Antibody edits against a bacterial S-adenosylmethionine decarboxylase

We start with an antibody Fv whose heavy chain (HC) and light chain (LC) both rest on the target, a bacterial S-adenosylmethionine decarboxylase proenzyme. Nothing here is measured in a lab: structures and outcomes alike are computed.

Target: MAKKFLGIHVIAELHGCNPEILNNPELITQILLKAAKDAKVTVVDYITKKFEPQGVSAVVVISESHITIHTWPEIEYAALDFYTCGEEDPEKAVREIAKDLGTREMTIFKATRGNINKIKKILKQKRENGEDGKNETRAKQIQVLL

Starting design: VH: EVQLVQSGPELKKPGASVKVSCKASGYTFTGYLMNWVRQAPGQGLEWMGWINPKLGKTTYADDFKGRFVFSLDTSVSTAYLQISSLKAEDTAVYYCERSVNEGNWGQGTLVTVSS VL: DIQVTQSPSSLSASVGDRVTITCITSTDVNRALNWYQQKPGKVPKLLISGASTLKPGVPSRFSGSGSGTDFTLTISSLQPEDVATYYCLQFRSRPRTFGQGTKVEIK

Here is the predicted structure of the unmutated complex.
């Protein structure tokens, strides 16, 4: 069966979260580690930092990707992303993290990463065009709509 | 060093009002929730609610909606608890607490309501 | 509201005894539970945050464990200065709710 992409990246805006959990580095860490375990990914390492006057940043490195969070307890907001390689969609785990943080409203953005057909096309194009040994980086201007 | 210094004890008659102060020092006052906790004589601790100075938002436990009002004066880093229409059952020690995570408590203010 | 039930409501033990206090919550609070010590006539003191994190300056004989609905505070070797009432607090959801307290005394 052919794989269509290398991974799935979920980015989430978490609003109306429990500020007392958002400002607790030990709880933030445990919530992320639990989410990794429930998503059946292997945790390699993690770093958690507490900031002045409030706020926590945490990064969990998993064998093929990551989970990151940054919290602003004073405005009840957290920025979360969960990237997995493979076919499992991390959205369920993101929603469980959001529940554990007491999130009232969430906005999710999801992208597939590493489109296999595009990679194959570029590699084939490179073999056909690289007969003269010349390689140039092609840039594509992308307009991001906010 | 974080300190929360509360106003002194109050002796009031039923129907009066009282305003308890909690003066903070040693931290960014508007960066943290301020909780209020009640302890009636010989009883346990009871969460009354909090005030979020960044959002300008108060949250009250159901039993404390109405006669109990939280407020702030950021120019003097002080939180206030005002209780109107005092009843005998309002007799208690009232504590301010900086965010549940920090472990900073005021020394408590005894409010006694008796005829 | 999340109900928090402590047990026992009081206990008496000898110096050096292992003391165990439990809190049971009516719904899952994950690890959003704190333990406080209140000595007679004193303000409450935060001992343990987030179920198991010992606050700086708290003696290592104190420990906390549990997640979800069942939580335990343990004093591995009771000392005379540990005479106090102990409270747990859930902060997963509003209102924050305290347990009713456990009074610890020396025989």
């Amino acid at each position: 069966m052919a794989k269509k992409f290398l991974g799935i990246h979920v980015i989430a805006e978490l609003h109306g979260c429990n500020p007392e959990i958002l400002n607790n580095p030990e709880l933030i860490t445990q919530i992320l580690l639990k989410a990794a375990k429930d998503a059946k990914v292997t945790v390699v390492d993690y770093i958690t930092k507490k900031f002045e006057p409030q706020g926590v940043s945490a990064v969990v490195v998993i064998s093929e990707s990551h989970i990151t969070i940054h919290t602003w307890p004073e405005i009840e907001y957290a920025a979360l992303d969960f990237y997995t390689c493979g076919e499992e969609d991390p959205e369920k785990a993101v929603r469980e993290i959001a529940k554990d943080l007491g999130t009232r409203e969430m906005t999710i953005f999801k992208a597939t990463r590493g489109n296999i057909n595009k990679i194959k096309k570029i590699l084939k194009q490179k073999r056909e065009n690289g007969e003269d040994g010349k390689n140039e980086t092609r840039a594509k201007q992308i307009q991001v709509l906010l | 060093e974080v300190q929360l210094v509360q106003s002194g004890p109050e002796l009031k008659k039923p129907g009066a009002s009282v305003k308890v102060s909690c003066k903070a020092s040693g931290y960014t006052f508007t960066g943290y929730l301020m909780n209020w906790v009640r302890q009636a004589p010989g009883q346990g601790l009871e969460w009354m609610g909090w005030i979020n100075p960044k959002l300008g938002k108060t949250t009250y436990a159901d039993d404390f909606k109405g006669r109990f009002v939280f407020s702030l004066d950021t120019s003097v880093s002080t939180a206030y608890l005002q209780i109107s229409s005092l009843k005998a059952e309002d007799t208690a020690v009232y504590y301010c607490e900086r965010s549940v995570n920090e472990g900073n408590w005021g020394q408590g203010t005894l409010v006694t309501v008796s005829s | 509201d999340i109900q928090v039930t402590q047990s026992p409501s009081s206990l008496s033990a000898s110096v050096g005894d292992r003391v165990t206090i439990t809190c049971i919550t009516s719904t899952d609070v994950n690890r959003a539970l704190n333990w406080y010590q209140q000595k007679p006539g004193k303000v409450p003191k935060l001992l343990i945050s987030g179920a198991s994190t010992l606050k700086p300056g708290v003696p290592s004989r104190f420990s906390g464990s549990g997640s979800g609905t069942d939580f335990t505070l343990t004093i591995s070797s009771l000392q005379p200065e540990d005479v106090a009432t102990y409270y747990c607090l859930q902060f997963r959801s509003r209102p924050r709710t305290f347990g009713q307290g456990t009074k610890v005394e020396i025989k």

Numbering is sequential along each chain, and residues without HC or LC are the target's. Both chains close around Glu20, at the start of a helix. The HC also reaches loop residues Pro53, Gln54, Glu74 and Ile75, while the LC meets Asn18, Ile21, Leu27, Gln30 and Asp100. Each trial edits the incumbent, the best design so far, and is judged against it.

What verdict would you give HC Glu102Tyr + LC Phe91His + LC Arg96Asn? Neutral; predicted binding is flat. LC His91 loses packing against Glu20, Ile21 and Leu27, LC Asn96 drops the Glu20 salt bridge, and HC Tyr102 only grazes the target. New hydrogen bonds from HC Asn35 and HC Ser99 to Glu20 may compensate.

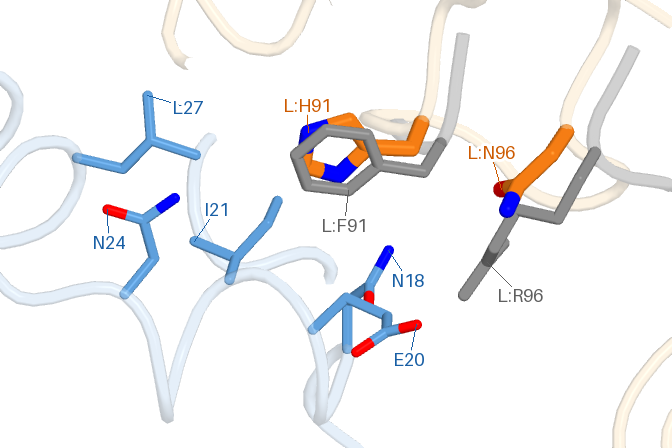
LC Phe91His + LC Arg96Asn near Asn18, Glu20 and Leu27, with old side chains gray, new ones orange and target residues blue. The close-ups each come from a single predicted structure, whose polar contacts are dashed; the discussion ignores those that don't recur across predictions.

What's the binding outcome of HC Leu33Ala + LC Arg31Lys + LC Gly50Arg? A large predicted reduction. No reliable pose emerges, so explanations are tentative. Alanine may be too small to cover Pro19 and Glu20, or arginine too bulky beside Leu27.

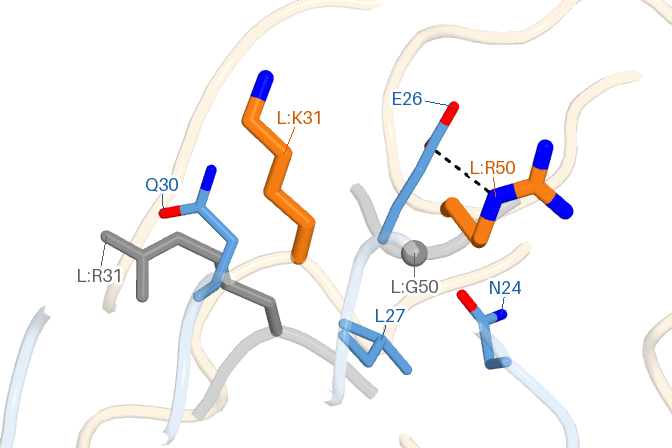
LC Gly50Arg + LC Arg31Lys near Glu26, Leu27 and Gln30.

How would you rate HC Gly31Ser + LC Arg92Tyr for affinity? Positive, the prediction says. Both keep their backbone hydrogen bonds. HC Ser31 adds packing on Pro53, while LC Tyr92, a ring tipped with a hydroxyl, both leans on Asp100 and hydrogen-bonds to it. The pair is carried forward.

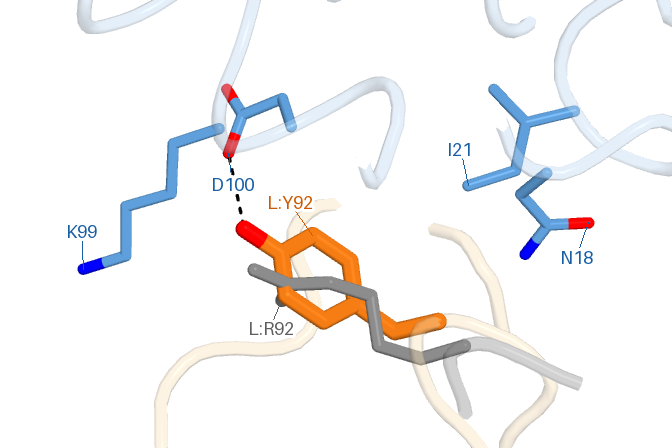
LC Arg92Tyr near Asn18 and Asp100.

Your verdict on HC Lys57Arg + LC Arg31Tyr + LC Arg96Glu? Favourable; predicted binding goes up. HC Arg57 keeps a salt bridge to Glu76 and adds packing there, though it nears Arg104. HC Asn52 also bonds to Glu76, and LC Tyr31 still rests on Gln30. LC Glu96 puts like charge beside Glu20, a cost the other changes may outweigh. All three enter the incumbent.

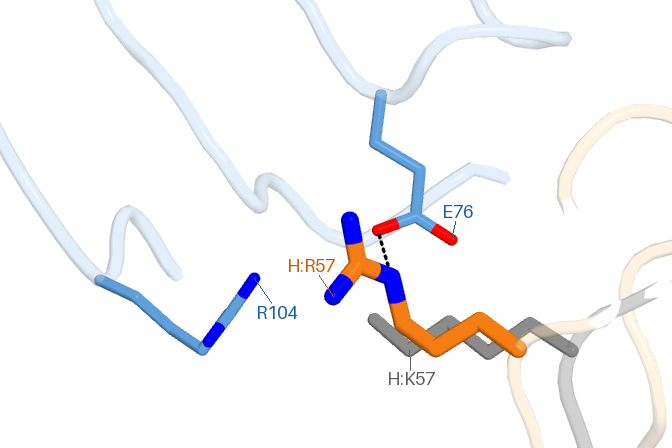
HC Lys57Arg near Glu76 and Arg104.

What comes of HC Lys54Gly + HC Arg57His? A predicted reduction. HC position 54 lets go of Glu74, and HC position 57 of Glu76. This acidic patch probably suits long, positive side chains.

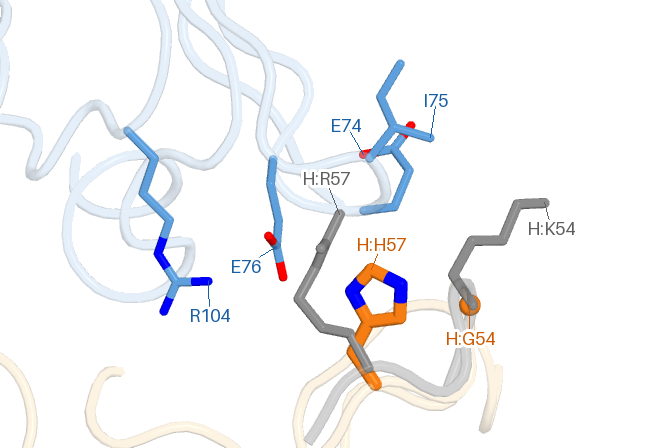
HC Arg57His + HC Lys54Gly near Glu74 and Glu76.

Is HC Leu55Asn + LC Tyr92Phe positive, negative or null? Strongly negative in the prediction. Polar HC Asn55 gives up leucine's packing on Ile75 and Glu76. LC Phe92 still touches Asp100 but has no hydroxyl to bond with it. Either loss could matter.

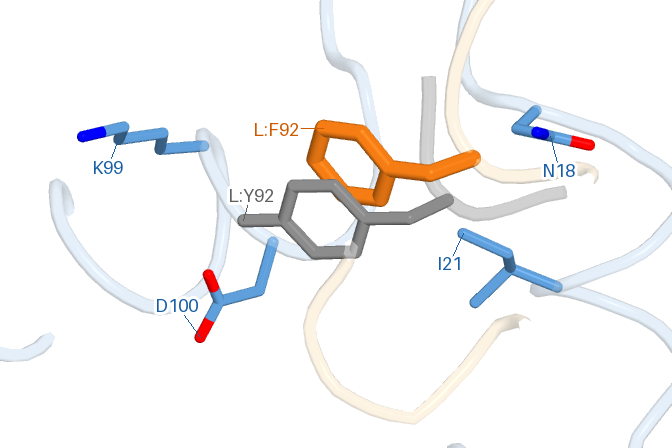
LC Tyr92Phe near Asn18 and Asp100.

How would you judge HC Ser31Gly + HC Lys54Ala + HC Asn101Thr? Unfavourable; predicted binding falls. HC Gly31 leaves Pro53 and Gln54 for Asn23, and HC Ala54 touches Glu74 without a complementary charge. HC Thr101, in the third loop, still bonds to Asn24 but misses the Glu20 backbone, which asparagine's longer amide reaches.

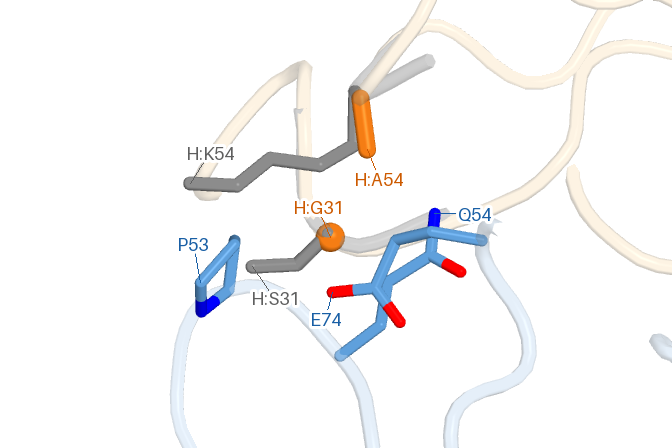
HC Ser31Gly + HC Lys54Ala near Pro53, Gln54 and Glu74, with the old binder laid onto the new pose.

What's the outcome of HC Tyr32Asn + HC Leu55Tyr + LC Phe91Trp? Weaker predicted binding. LC Trp91 extends its packing to Asn24, but HC Asn32 loses the bond to Pro53's backbone, and HC Tyr55 keeps Ile75 without Glu76. Bigger rings do not guarantee a better fit.

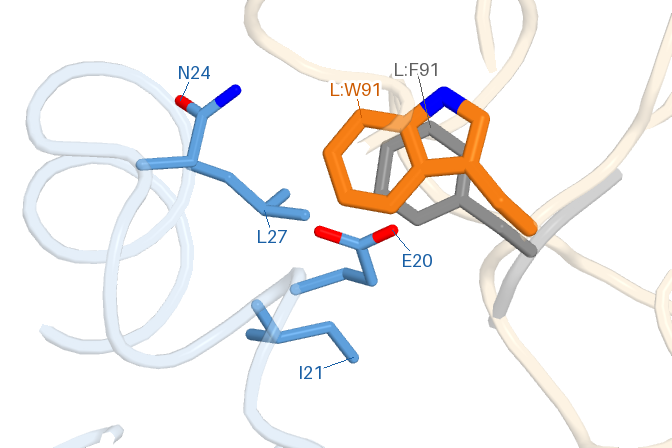
LC Phe91Trp near Glu20, Ile21, Asn24 and Leu27.

How do you rate HC Leu33Val + LC Tyr31Lys + LC Arg94Tyr? Predicted affinity is most likely unchanged. HC Val33 still covers Pro19 and Glu20, and LC Lys31 still meets Gln30. LC Tyr94 trades a bond to Gly102's backbone for one to Asn18, and removes a positive charge near Arg104.

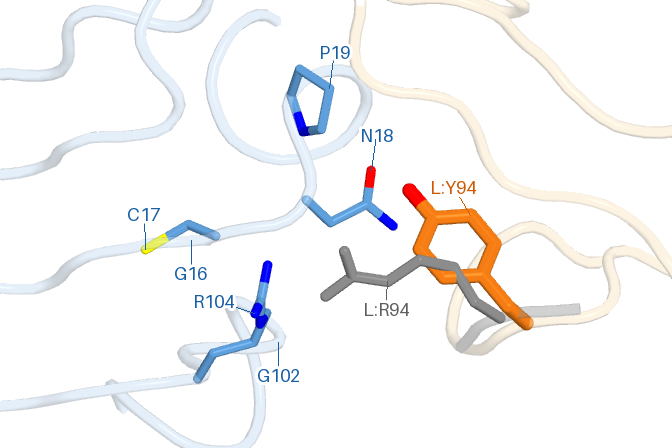
LC Arg94Tyr near Asn18, Gly102 and Arg104.

And your verdict on HC Ser31Gly + HC Leu33Ile + HC Glu102Met? Neutral, by prediction. HC Ile33 preserves the packing on Pro19 and Glu20, and HC position 102 has little contact to lose. HC Gly31 loosens its hold on Pro53 and Gln54, apparently at little cost.

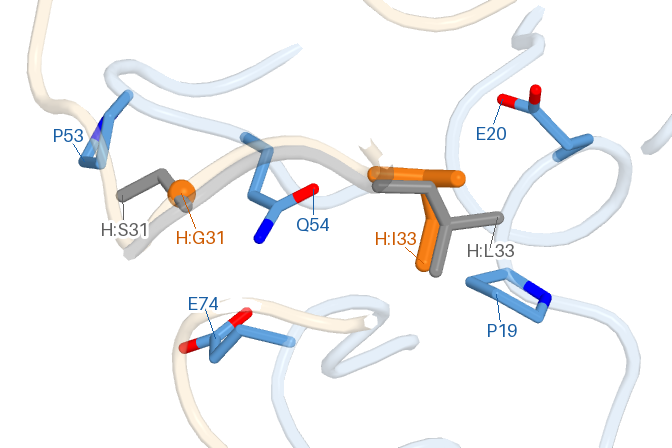
HC Leu33Ile + HC Ser31Gly near Pro19, Glu20, Pro53 and Gln54.

What follows from HC Asn35Asp + LC Asn30Tyr? A steep drop in predicted binding. HC Asp35 replaces a hydrogen bond to Glu20 with a facing negative charge, the likelier culprit. LC Tyr30 gains packing on Asp100, but HC Asn101 loses its bond to Asn24.

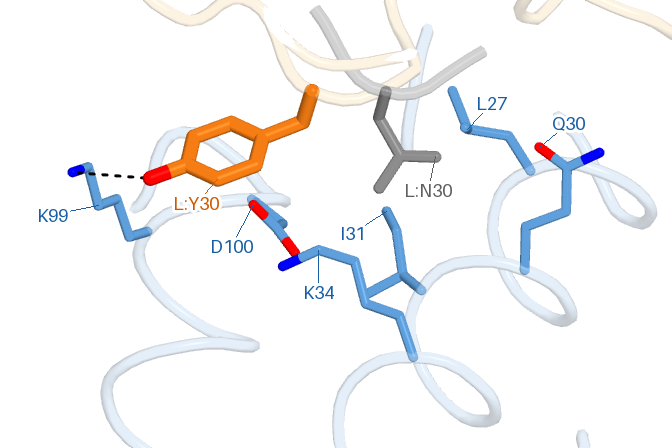
LC Asn30Tyr near Ile31, Lys34 and Asp100.

Where would you place HC Tyr32Met + HC Leu33Thr + LC Pro95Val? On the positive side for predicted affinity. HC Thr33 keeps the packing on Pro19 and Glu20, and its hydroxyl adds a bond to Glu20, plausibly the gain. HC Met32 gives up the Pro53 backbone bond, while LC Val95 makes no lasting contact. Nearby, LC Arg94 now bonds to Cys17's backbone. This becomes the incumbent.

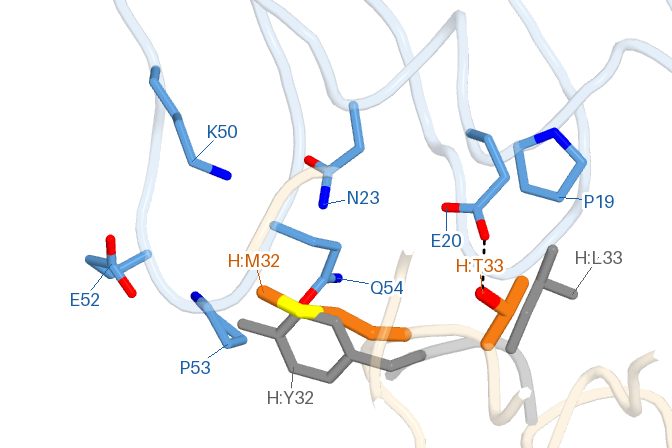
HC Tyr32Met + HC Leu33Thr near Pro19, Glu20 and Pro53.

What verdict fits HC Thr58Pro + LC Asn30Gly? Neutral; predicted binding holds level. HC position 58 stays off the target. LC Gly30 forfeits a hydrogen bond to Asp100, perhaps dispensable because LC Tyr92 supplies another.

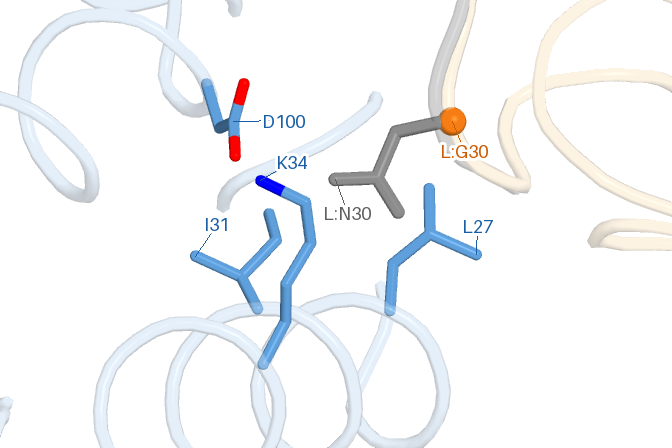
LC Asn30Gly near Lys34 and Asp100.

What's the result of HC Ser31Trp + HC Glu102Asp + LC Arg94Leu? A reduction in predicted binding. LC Leu94 touches Asn18 but surrenders arginine's Cys17 backbone bond and Glu76 salt bridge, a plausible cause. HC Trp31 reaches no more residues than serine, and HC Asp102 has no stable contact.

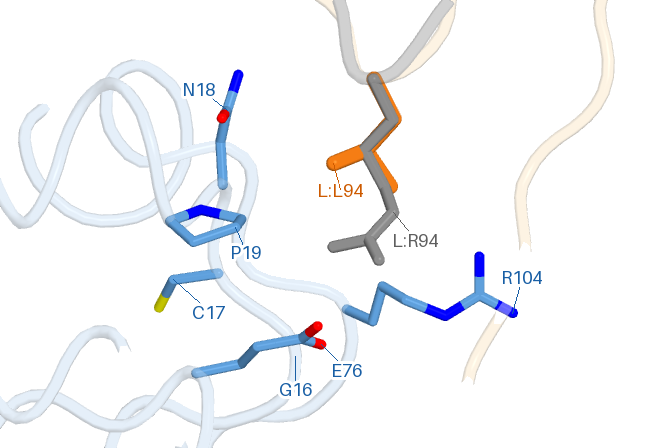
LC Arg94Leu near Cys17, Asn18 and Glu76.

How would you call HC Ser31Tyr + LC Tyr31Gln? Most likely null for predicted affinity. HC Tyr31 adds packing on Glu74 and a backbone bond to Gln54, but HC Thr28 slips off Pro53. LC Gln31 rests on Gln30, like every residue seen posed there.

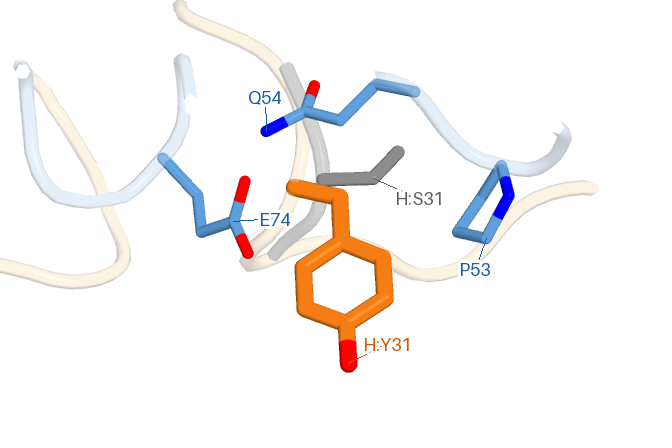
HC Ser31Tyr near Pro53, Gln54 and Glu74.

What do you make of HC Asn52Tyr + HC Asn101Ile + HC Glu102Thr? Very unfavourable; predicted binding falls sharply. HC Tyr52 gains packing on Pro19, Pro73 and Glu74 but loses the Glu76 bond. Nonpolar HC Ile101 loses the bonds to Asn24 and Glu20's backbone, and HC Thr102 sits clear. Added packing seems a poor substitute for these amides.

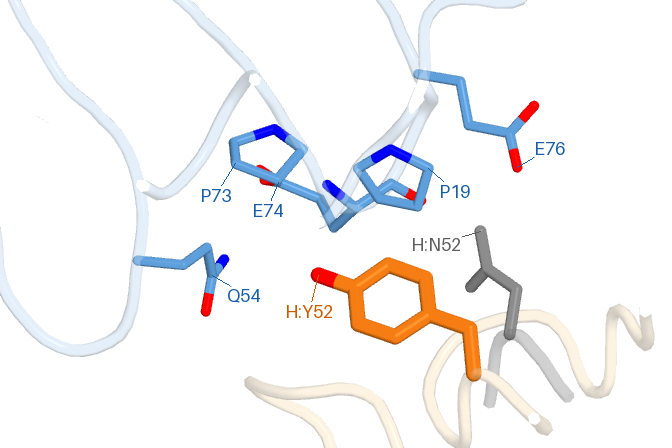
HC Asn52Tyr near Pro19, Pro73, Glu74 and Glu76.

What's the outcome of HC Pro53Thr + LC Val29Ile + LC Leu33Ile? No meaningful predicted shift. None of these positions holds the target before or after.

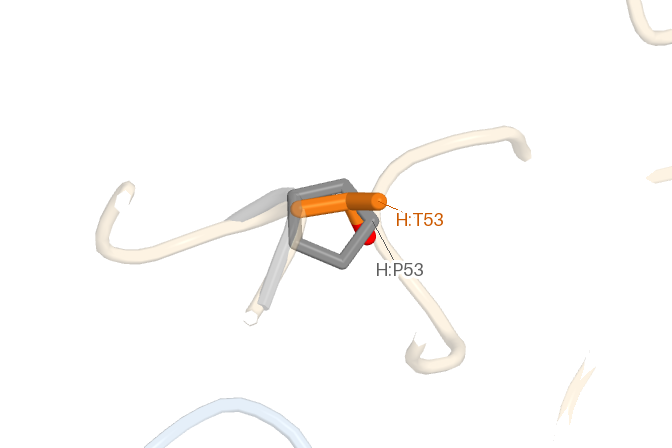
HC Pro53Thr, with no target residue close enough to draw.

The best design overall carries HC Gly31Ser + HC Tyr32Met + HC Leu33Thr + HC Lys57Arg + LC Arg31Tyr + LC Arg92Tyr + LC Pro95Val + LC Arg96Glu. Its modelled interface is confident, and its predicted binding is far better than the start's.

Final design: VH: EVQLVQSGPELKKPGASVKVSCKASGYTFTSMTMNWVRQAPGQGLEWMGWINPKLGRTTYADDFKGRFVFSLDTSVSTAYLQISSLKAEDTAVYYCERSVNEGNWGQGTLVTVSS VL: DIQVTQSPSSLSASVGDRVTITCITSTDVNYALNWYQQKPGKVPKLLISGASTLKPGVPSRFSGSGSGTDFTLTISSLQPEDVATYYCLQFYSRVETFGQGTKVEIK

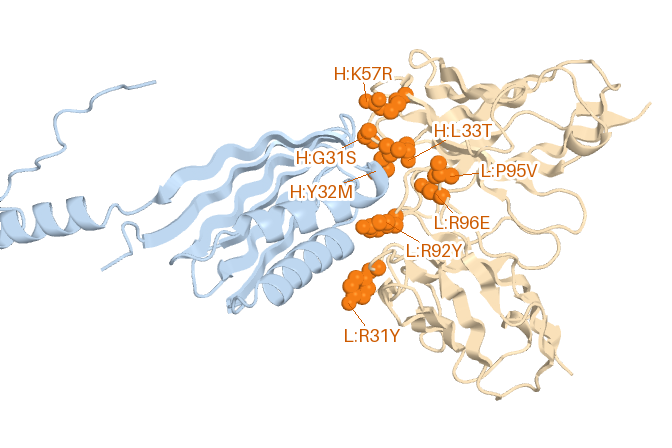
The whole final complex, target pale blue and binder pale orange, with side chains that differ from the start as orange spheres.

So what does this target want? Every trial bundles edits, so each preference is an inference. The predictions favor neutral hydrogen-bond donors around Glu20: HC Thr33, HC Asn35 and HC Ser99, with HC Asn101 linking its backbone to Asn24. At Glu74 to Glu76 they favor positive HC Lys54 and HC Arg57, the amide of HC Asn52 and nonpolar HC Leu55, with LC Arg94 reaching across. LC Tyr92 suits Asp100, and LC Phe91 covers Ile21 and Leu27, though it may be replaceable. HC position 102 and LC position 31 look permissive.

The predictions argue against acid at HC position 35, although LC Glu96 is tolerated near the same Glu20. They also disfavor shortening the side chains facing Glu74 and Glu76, and trading well-placed amides or hydroxyls for packing alone.